Substitutions in an antibody Fv against coactosin-like protein

The target is coactosin-like protein: MATKIDKEACREAYNLVRDDATEVNWVTFKYNGSTIVPGDQGVDYETFKRKCTDDVRLFGFVRFTTGDAMSKRVKFALITWIGEDVSGLQRAKTGTDKTLVKEVVQNFAKEFVISDHKELDEDYIKNELKKAGGANYDAQTE

The starting Fv, numbered sequentially along each of VH and VL: VH: EVQLQQSGAELVKPGASVKLSCTASGFIFAIRAIHWVKQRPEQGLEWIGRIVAADGNIKYDPKFQGKATITADTSSNTAYLQLSSLTSEDTAVYYCARGGYLLYWGQGTTLTVSS VL: DIVLTQSQKFMSTSVGDRVSVTCKASQNIGRSLAWYQQKPGQSPKALIYSASRRASGVPDRFTGSGSGTDFTLTISNVQSEDLAEYFCQQYFVFPLTFGGGTKLEIK

Predicted starting complex, target first:
């Protein structure tokens, strides 16, 4: 069965994270049967990490603030989490389905595909986002 | 430093029930999948099921539904395998393991069902 | 359920030889196959995952190959400590299933 995405609902969730006026720093997109829909949202990154369990596959759109006191920058990441206990069949399907999520989630500095919880460490991600260099944050302020 | 410490050997009578334990350390127990595997010399390795404690997601091999009950206690980082209505076919070594391709294994618990 | 067949139950070899253990899946499982080593009296130890990736700490004389339905574990330059039983296991779909095992003996 072909995977579908609820574009309208997922775009609303994406916009919550991009909107500097909200406190929402992350959202997830999850599978509801064969359709990708909005999942959870939140402020605290550690709470996002706790959603990433071994049995789950989800997509996260996350705001990070990088840099030092003189050059703080907001960078967005698209994180594809595929837990280690996700079947090989579902793992392969998620790899192809992320193109549907990218139709909704367009402006981010870097995409990550993660199965190891160590790679979700906030400092690790921020460092990888800094290496991405010229990728623009928040397309609204380009 | 990942460790899965299993409970000791059991000798039980047919018809009884038994509850085997697997205590985890060195990782965040609630978010990791804990699997149970049965091993008999002539039947090889058989997957029983697995649990992820954080969301309560449990899967069983259909062959073990009604025989096996998998539970977990996040306060003690312990997964349990309960086997009911024991017969001689349940005599085996039972392993707990972590991961989808089972990188970390406990030491095994020998269960003997004998009258 | 996916059946994994290891057609050779026993294999005999000598130190320094090269030996291949085969595993055939009843349907296409892509590369979702792992190999385990079990020495007498011990728990299984992961050797290979994703058909060809070595687990941490596994000597490079152990190599995995294949995809789809036909998989091979190759042990080059066999050592005396390689005396063990070798199992394949699929994780393409639940339930997880294992091959019947291949016992490797060293002459």
């Amino acid at each position: 069965m072909a995977t579908k995405i609820d574009k309208e609902a997922c775009r609303e969730a994406y916009n919550l994270v991009r909107d500097d006026a909200t406190e929402v720093n992350w959202v997830t997109f999850k599978y509801n049967g064969s359709t990708i829909v909005p999942g959870d949202q939140g402020v605290d990154y550690e709470t996002f990490k706790r959603k990433c369990t071994d049995d789950v596959r989800l997509f996260g759109f996350v705001r990070f603030t990088t840099g030092d006191a003189m050059s703080k920058r907001v960078k967005f990441a698209l994180i594809t989490w595929i837990g280690e206990d996700v079947s090989g069949l579902q793992r392969a399907k998620t790899g192809t389905d992320k193109t549907l999520v990218k139709e909704v989630v367009q402006n981010f500095a870097k995409e990550f595909v993660i199965s190891d919880h160590k790679e979700l460490d906030e400092d690790y991600i921020k460092n990888e986002l800094k290496k991405a260099g010229g990728a623009n944050y928040d397309a609204q302020t380009e | 430093e990942v460790q899965l410490q299993q409970s000791g050997a059991e000798l039980v009578k047919p018809g009884a029930s038994v509850k085997l334990s697997c205590t985890a350390s060195g990782f965040i127990f609630a978010i990791r999948a804990i699997h149970w595997v049965k091993q008999r010399p002539e039947q090889g390795l058989e997957w029983i099921g697995r649990i992820v404690a954080a969301d309560g997601n449990i899967k069983y091999d259909p062959k073990f539904q009604g025989k096996a009950t998998i539970t977990a206690d996040t306060s003690s980082n312990t997964a349990y395998l309960q086997l009911s209505s024991l017969t001689s076919e349940d005599t085996a070594v039972y392993y707990c393991a972590r991961g989808g391709y089972l990188l970390y294994w406990g030491q095994g618990t020998t269960l003997t069902v004998s009258s | 359920d996916i059946v994994l067949t290891q057609s050779q139950k026993f294999m005999s070899t000598s130190v320094g030889d090269r030996v291949s253990v085969t595993c055939k899946a009843s349907q296409n499982i892509g590369r979702s196959l792992a190999w385990y080593q079990q020495k007498p009296g011990q728990s299984p130890k992961a050797l290979i995952y994703s058909a060809s990736r070595r687990a941490s700490g596994v000597p490079d004389r152990f190599t995995g190959s294949g995809s789809g339905t036909d998989f091979t574990l190759t042990i080059s330059n066999v050592q005396s400590e390689d005396l063990a039983e070798y199992f394949c296991q699929q994780y393409f779909v639940f339930p997880l299933t294992f091959g019947g095992g291949t016992k490797l003996e060293i002459k």

All structures and binding changes here are computed predictions, and none is confirmed by measurement.

Mutant 1 is VH Asp55→Arg + VL Phe92→Trp. VH Asp55 sits near the like-charged target Asp55, while VL Phe92 packs against target Gly88 and Leu89 and hydrogen-bonds to their backbone. Predicted association is favored over the starting design, so this becomes the running best. The arginine forms a salt bridge with target Asp55, and the tryptophan extends the packing to target Ala92. Turning repulsion into attraction probably helps, as may the larger ring.

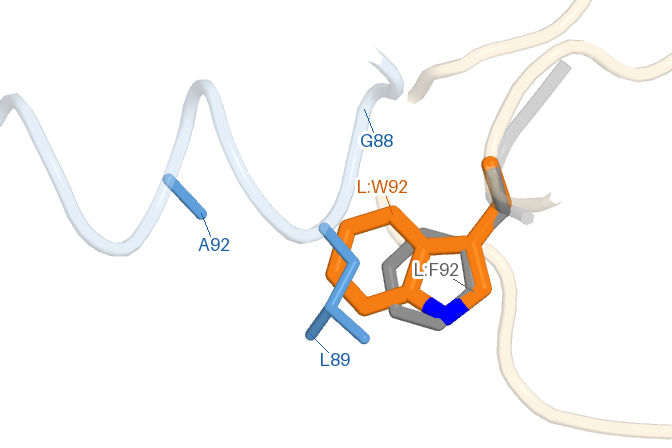
VL Phe92→Trp beside target Gly88, Leu89 and Ala92, with the old side chain gray, the new one orange and the target blue. Throughout, dashed lines are the polar contacts of just the one model drawn; only those that persist from model to model count as bonds in the text.

Mutant 2 is VH Arg55→Lys + VH Tyr101→Asn. The arginine bridges to target Asp55 and rests against Thr53 and Val56; the tyrosine grazes target Glu84. The predicted strength of binding shrinks, and the running best stands. Lysine keeps the charge but loses the bridge and most of the packing, while asparagine remains marginal. Positive charge alone seems insufficient to reproduce arginine's contacts.

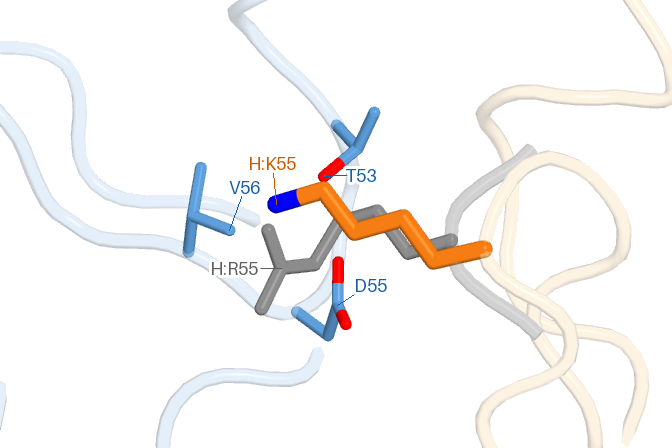
VH Arg55→Lys with target Thr53, Asp55 and Val56.

Mutant 3 is VH Arg32→Asn + VH Val52→Leu. VH Arg32 forms salt bridges with target Asp54 and Glu84 and lies against His117; VH Val52 contacts target Asp55. The computed call is far worse, and both are discarded. No reliable pose emerges. Removing a positive charge from this acidic patch is a plausible cause, though leucine could also crowd the site.

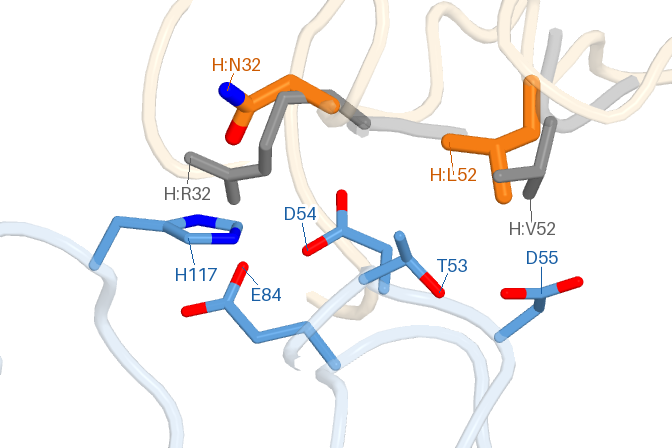
VH Arg32→Asn + VH Val52→Leu with target Thr53, Asp54, Asp55, Glu84 and His117.

Mutant 4 is VH Arg50→Asn + VH Gly99→Tyr. The arginine pairs with target Asp85, and the glycine lightly brushes target Glu84 and Asp85. The prediction is a probable impairment, so neither is kept. Asparagine offers target Asp85 only a neutral hydrogen bond, tyrosine packs against target Glu84, and VH Arg32 loses touch with target His117. The new packing may not repay the lost salt bridge.

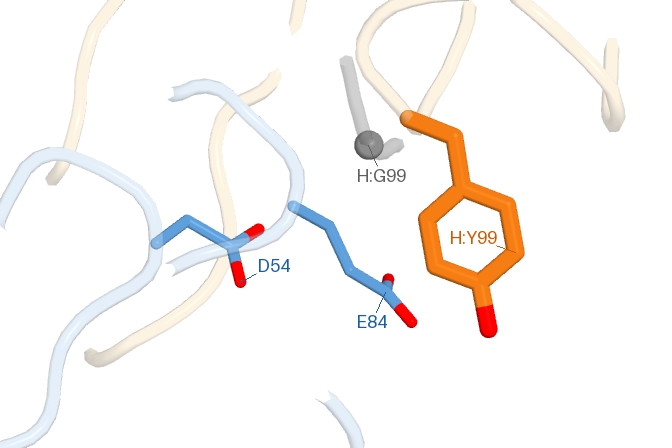
VH Gly99→Tyr with target Asp54 and Glu84.

Mutant 5 is VH Ile31→Asp + VH Tyr101→Phe. The isoleucine lies against target Thr53 and His117 and makes a backbone hydrogen bond with Asp54; the tyrosine skims target Glu84. Modelled association is favored over the running best, and both are carried forward. Aspartate retains those contacts and adds a salt bridge to target Arg50, while phenylalanine packs against target Glu84 and Arg91. VH Arg55 also gains hydrogen bonds to target Thr53 and the Lys51 backbone. The new charge pair is a likely contributor.

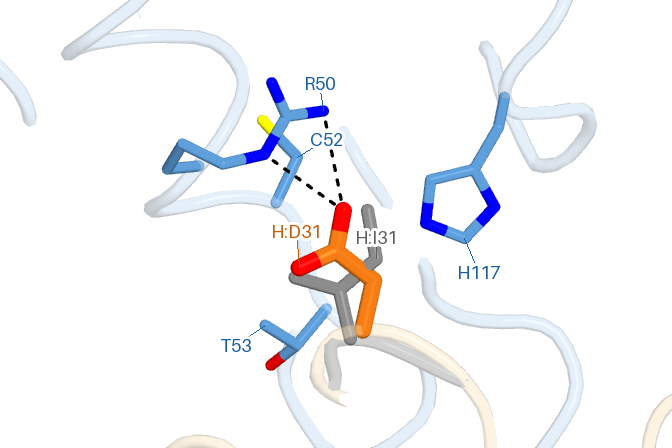
VH Ile31→Asp with target Arg50, Cys52, Thr53 and His117.

Mutant 6 is VH Arg32→His + VL Val93→Pro. The arginine engages target Asp54, Glu84 and His117, and the valine touches target Leu89. Predicted binding weakens sharply, leaving the running best unchanged. The complex cannot be placed with confidence. Histidine is shorter than arginine and mostly neutral, so it probably cannot sustain the salt bridges; proline may also distort CDR-L3.

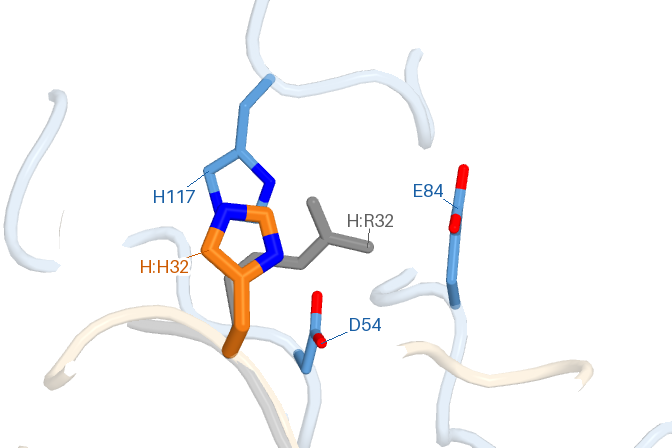
VH Arg32→His, laid onto the earlier pose, with target Asp54, Glu84 and His117.

Mutant 7 is VH Asn57→Ser + VL Trp92→Tyr. The asparagine hydrogen-bonds to target Asp55, and the tryptophan covers target Gly88, Leu89 and Ala92. The computed call is far worse, and the pair is dropped. Without a dependable pose, the cause is uncertain. Serine may fall short of the aspartate, and tyrosine may fit the nonpolar patch less well.

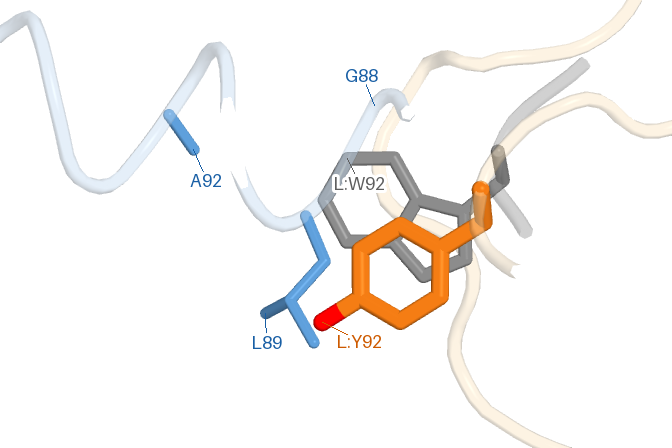
VL Trp92→Tyr with target Gly88, Leu89 and Ala92.

Mutant 8 is VH Ala54→Leu + VH Arg55→Thr. The alanine just reaches target Thr53; the arginine hydrogen-bonds to target Thr53 and the Lys51 backbone and leans on Val56. The prediction is a probable wash, so the running best stays. Threonine gives up those contacts, but leucine packs against target Thr53 and VH Gly100 gains a backbone hydrogen bond to target Asp85. These gains may offset the losses, suggesting that arginine is replaceable here.

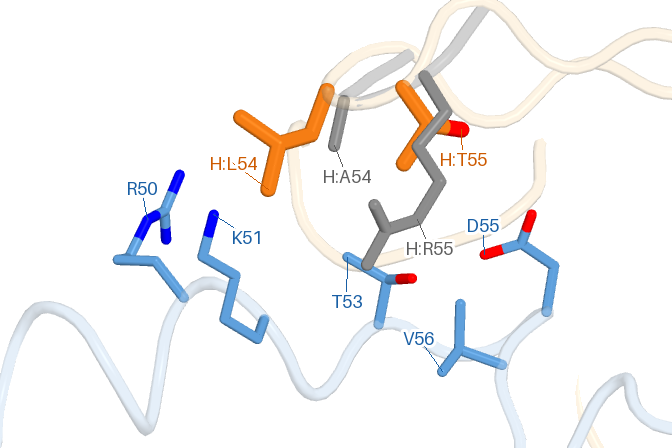
VH Ala54→Leu + VH Arg55→Thr with target Arg50, Lys51, Thr53, Asp55 and Val56.

Mutant 9 is VH Asp31→Val + VH Gly100→Tyr. The aspartate pairs with target Arg50, and the glycine sits at the edge of target Glu84 and Asp85. Predicted association is strongly disfavored relative to the running best, and neither is retained. The pose is unresolved. Valine cannot form the salt bridge, and a bulky ring replacing glycine could crowd or reshape CDR-H3.

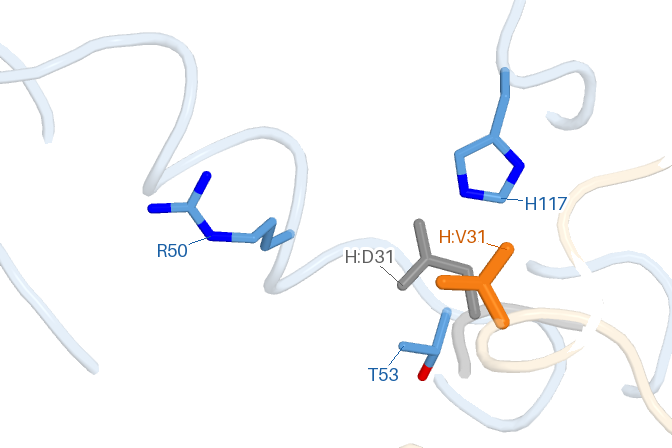
VH Asp31→Val with target Arg50, Thr53 and His117.

Mutant 10 is VL Ser32→Arg + VL Phe94→His. The serine hardly contacts target Gly88, and the phenylalanine rests on target Ser87. The predicted strength of binding grows greatly, making this the running best. The arginine forms a salt bridge and a hydrogen bond with target Glu84, despite lying against the like-charged target Arg91. The histidine hydrogen-bonds to target Asp85. Meanwhile, VH Arg32 and VH Phe101 release target Glu84, and VH His35 loses its bond to target Asp85. VL thus takes over contacts with these acids, perhaps with better geometry.

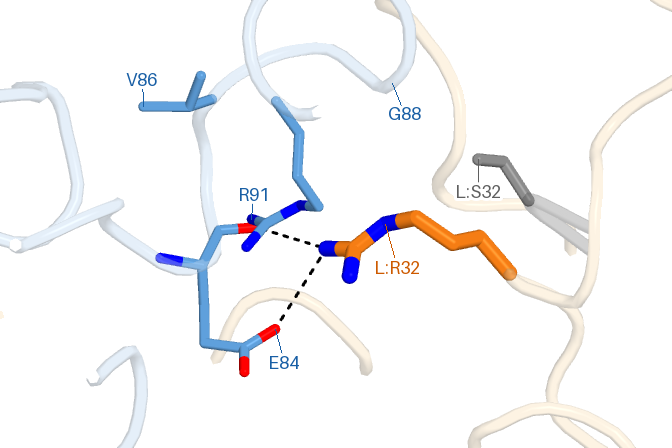
VL Ser32→Arg with target Glu84, Val86, Gly88 and Arg91.

Mutant 11 is VH Phe101→Tyr + VL Arg31→Ser. Neither old residue has a stable target contact at this stage. The computed call is no difference, and the running best is unchanged. Neither replacement engages the target consistently, which probably explains the tolerance.

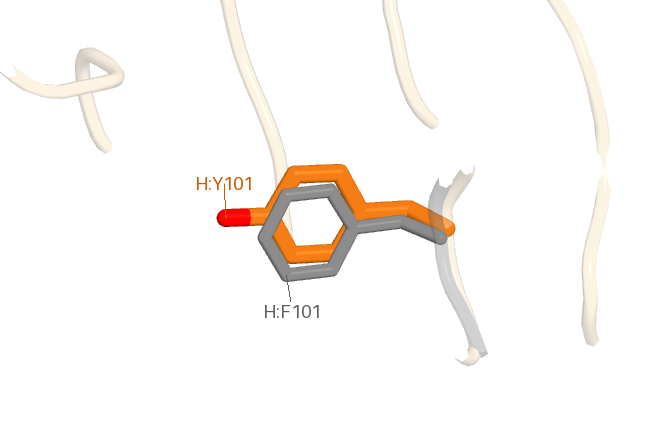
VH Phe101→Tyr, with no target residue near enough to draw.

Mutant 12 is VH Ile28→Tyr + VH Arg32→Ser. The isoleucine grazes target Arg50; the arginine bridges to target Asp54 and lies against His117. The prediction is a large impairment, so both are set aside. The Fv adopts a different pose, with tyrosine against target Asp40, Thr47 and Lys51, and serine faintly touching target Gln41. This fits an anchoring role for VH Arg32, although it is never substituted alone.

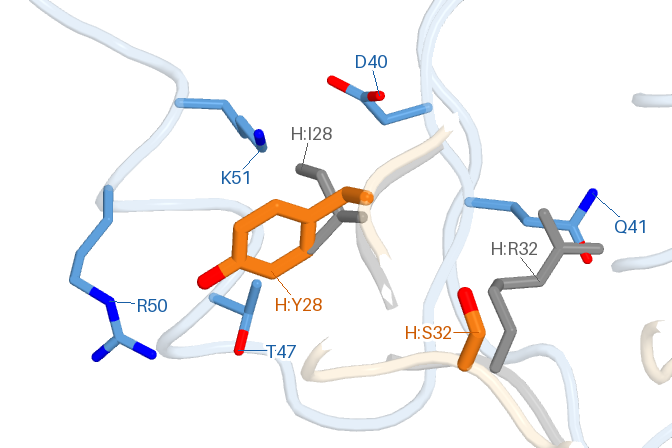
VH Ile28→Tyr + VH Arg32→Ser, with the old binder laid onto the new pose, beside target Asp40, Gln41, Thr47, Arg50 and Lys51.

Mutant 13 is VH Leu103→Gln + VL Ile29→Val. Neither original side chain holds a lasting contact with the target. Modelled association is on par with the running best, which stays. The replacements also make no regular contact, so the interface probably has little to register.

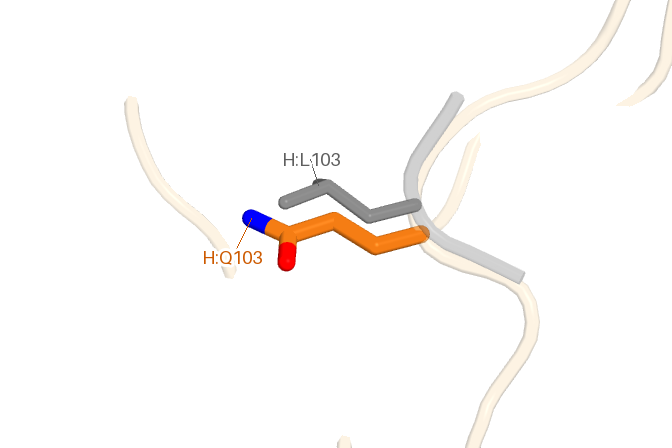
VH Leu103→Gln, with no target residue within drawing range.

Mutant 14 is VH Asp31→Val + VL Trp92→His. The aspartate bridges to target Arg50, and the tryptophan packs against target Gly88 and Leu89. Predicted binding falls steeply, and neither is adopted. Valine still packs but loses the charge pair, histidine loses target Leu89, and VH Arg55 loses its hydrogen bonds to target Lys51 and Thr53. The substituted residues still make their backbone hydrogen bonds, so the cost likely lies in side-chain contacts.

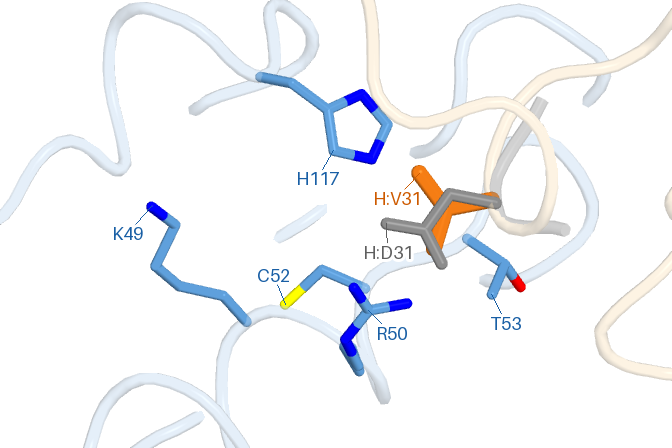
VH Asp31→Val with target Lys49, Arg50, Cys52, Thr53 and His117.

Mutant 15 is VH Asp31→Gln + VL Arg32→Asp. The old residues form salt bridges with target Arg50 and Glu84, respectively. The computed call is worse, and the running best stands. Glutamine hydrogen-bonds to the target Lys49 backbone, the new aspartate pairs with target Arg91, and VH Arg32 regains target Glu84. These contacts apparently fail to make up for the original bridges and the hydrogen bonds that VH Arg55 again loses.

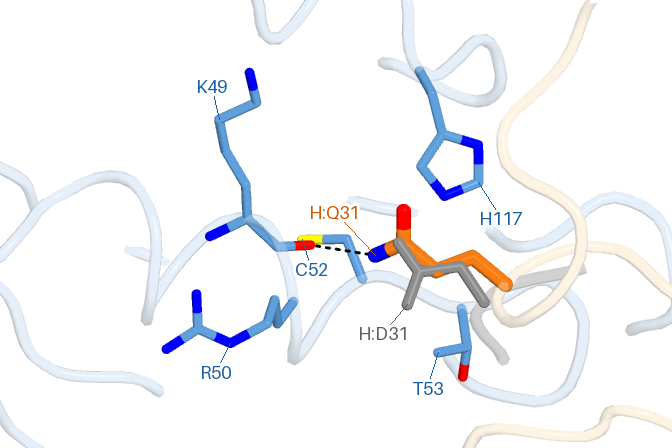
VH Asp31→Gln with target Lys49, Arg50, Cys52, Thr53 and His117.

The overall best is mutant 10, which has a confidently modelled interface and is predicted to bind far better than the start. It carries VH Ile31→Asp + VH Asp55→Arg + VH Tyr101→Phe + VL Ser32→Arg + VL Phe92→Trp + VL Phe94→His.

Its sequences are: VH: EVQLQQSGAELVKPGASVKLSCTASGFIFADRAIHWVKQRPEQGLEWIGRIVAARGNIKYDPKFQGKATITADTSSNTAYLQLSSLTSEDTAVYYCARGGFLLYWGQGTTLTVSS VL: DIVLTQSQKFMSTSVGDRVSVTCKASQNIGRRLAWYQQKPGQSPKALIYSASRRASGVPDRFTGSGSGTDFTLTISNVQSEDLAEYFCQQYWVHPLTFGGGTKLEIK

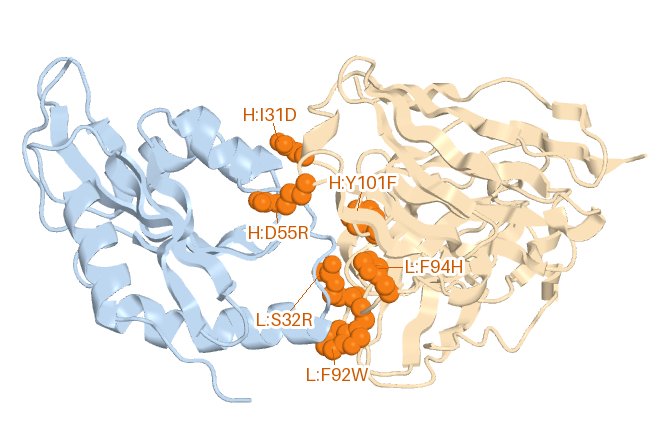
The final complex, with the target pale blue, the binder pale orange and side chains that differ from the start as orange spheres.

The predictions favor positive charges and hydrogen-bond donors facing the target's acidic loops: VH Arg32 at target Asp54, VH Arg55 and Asn57 at target Asp55, VL Arg32 at target Glu84, and VH Arg50 and VL His94 at target Asp85. On the flanking helices, they favor an acid at VH 31 for target Arg50 and a large aromatic ring at VL 92 over target Gly88 and Leu89. Because substitutions come in pairs, these individual roles remain inferences.

The predictions argue against replacing VH Arg32, neutralizing VH Asp31 or Arg50, shrinking VL Trp92, placing an acid at VH 55 or VL 32, and crowding VH Gly99 or Gly100. VH 101 and 103 and VL 29 and 31 appear to tolerate the changes tried on the final design.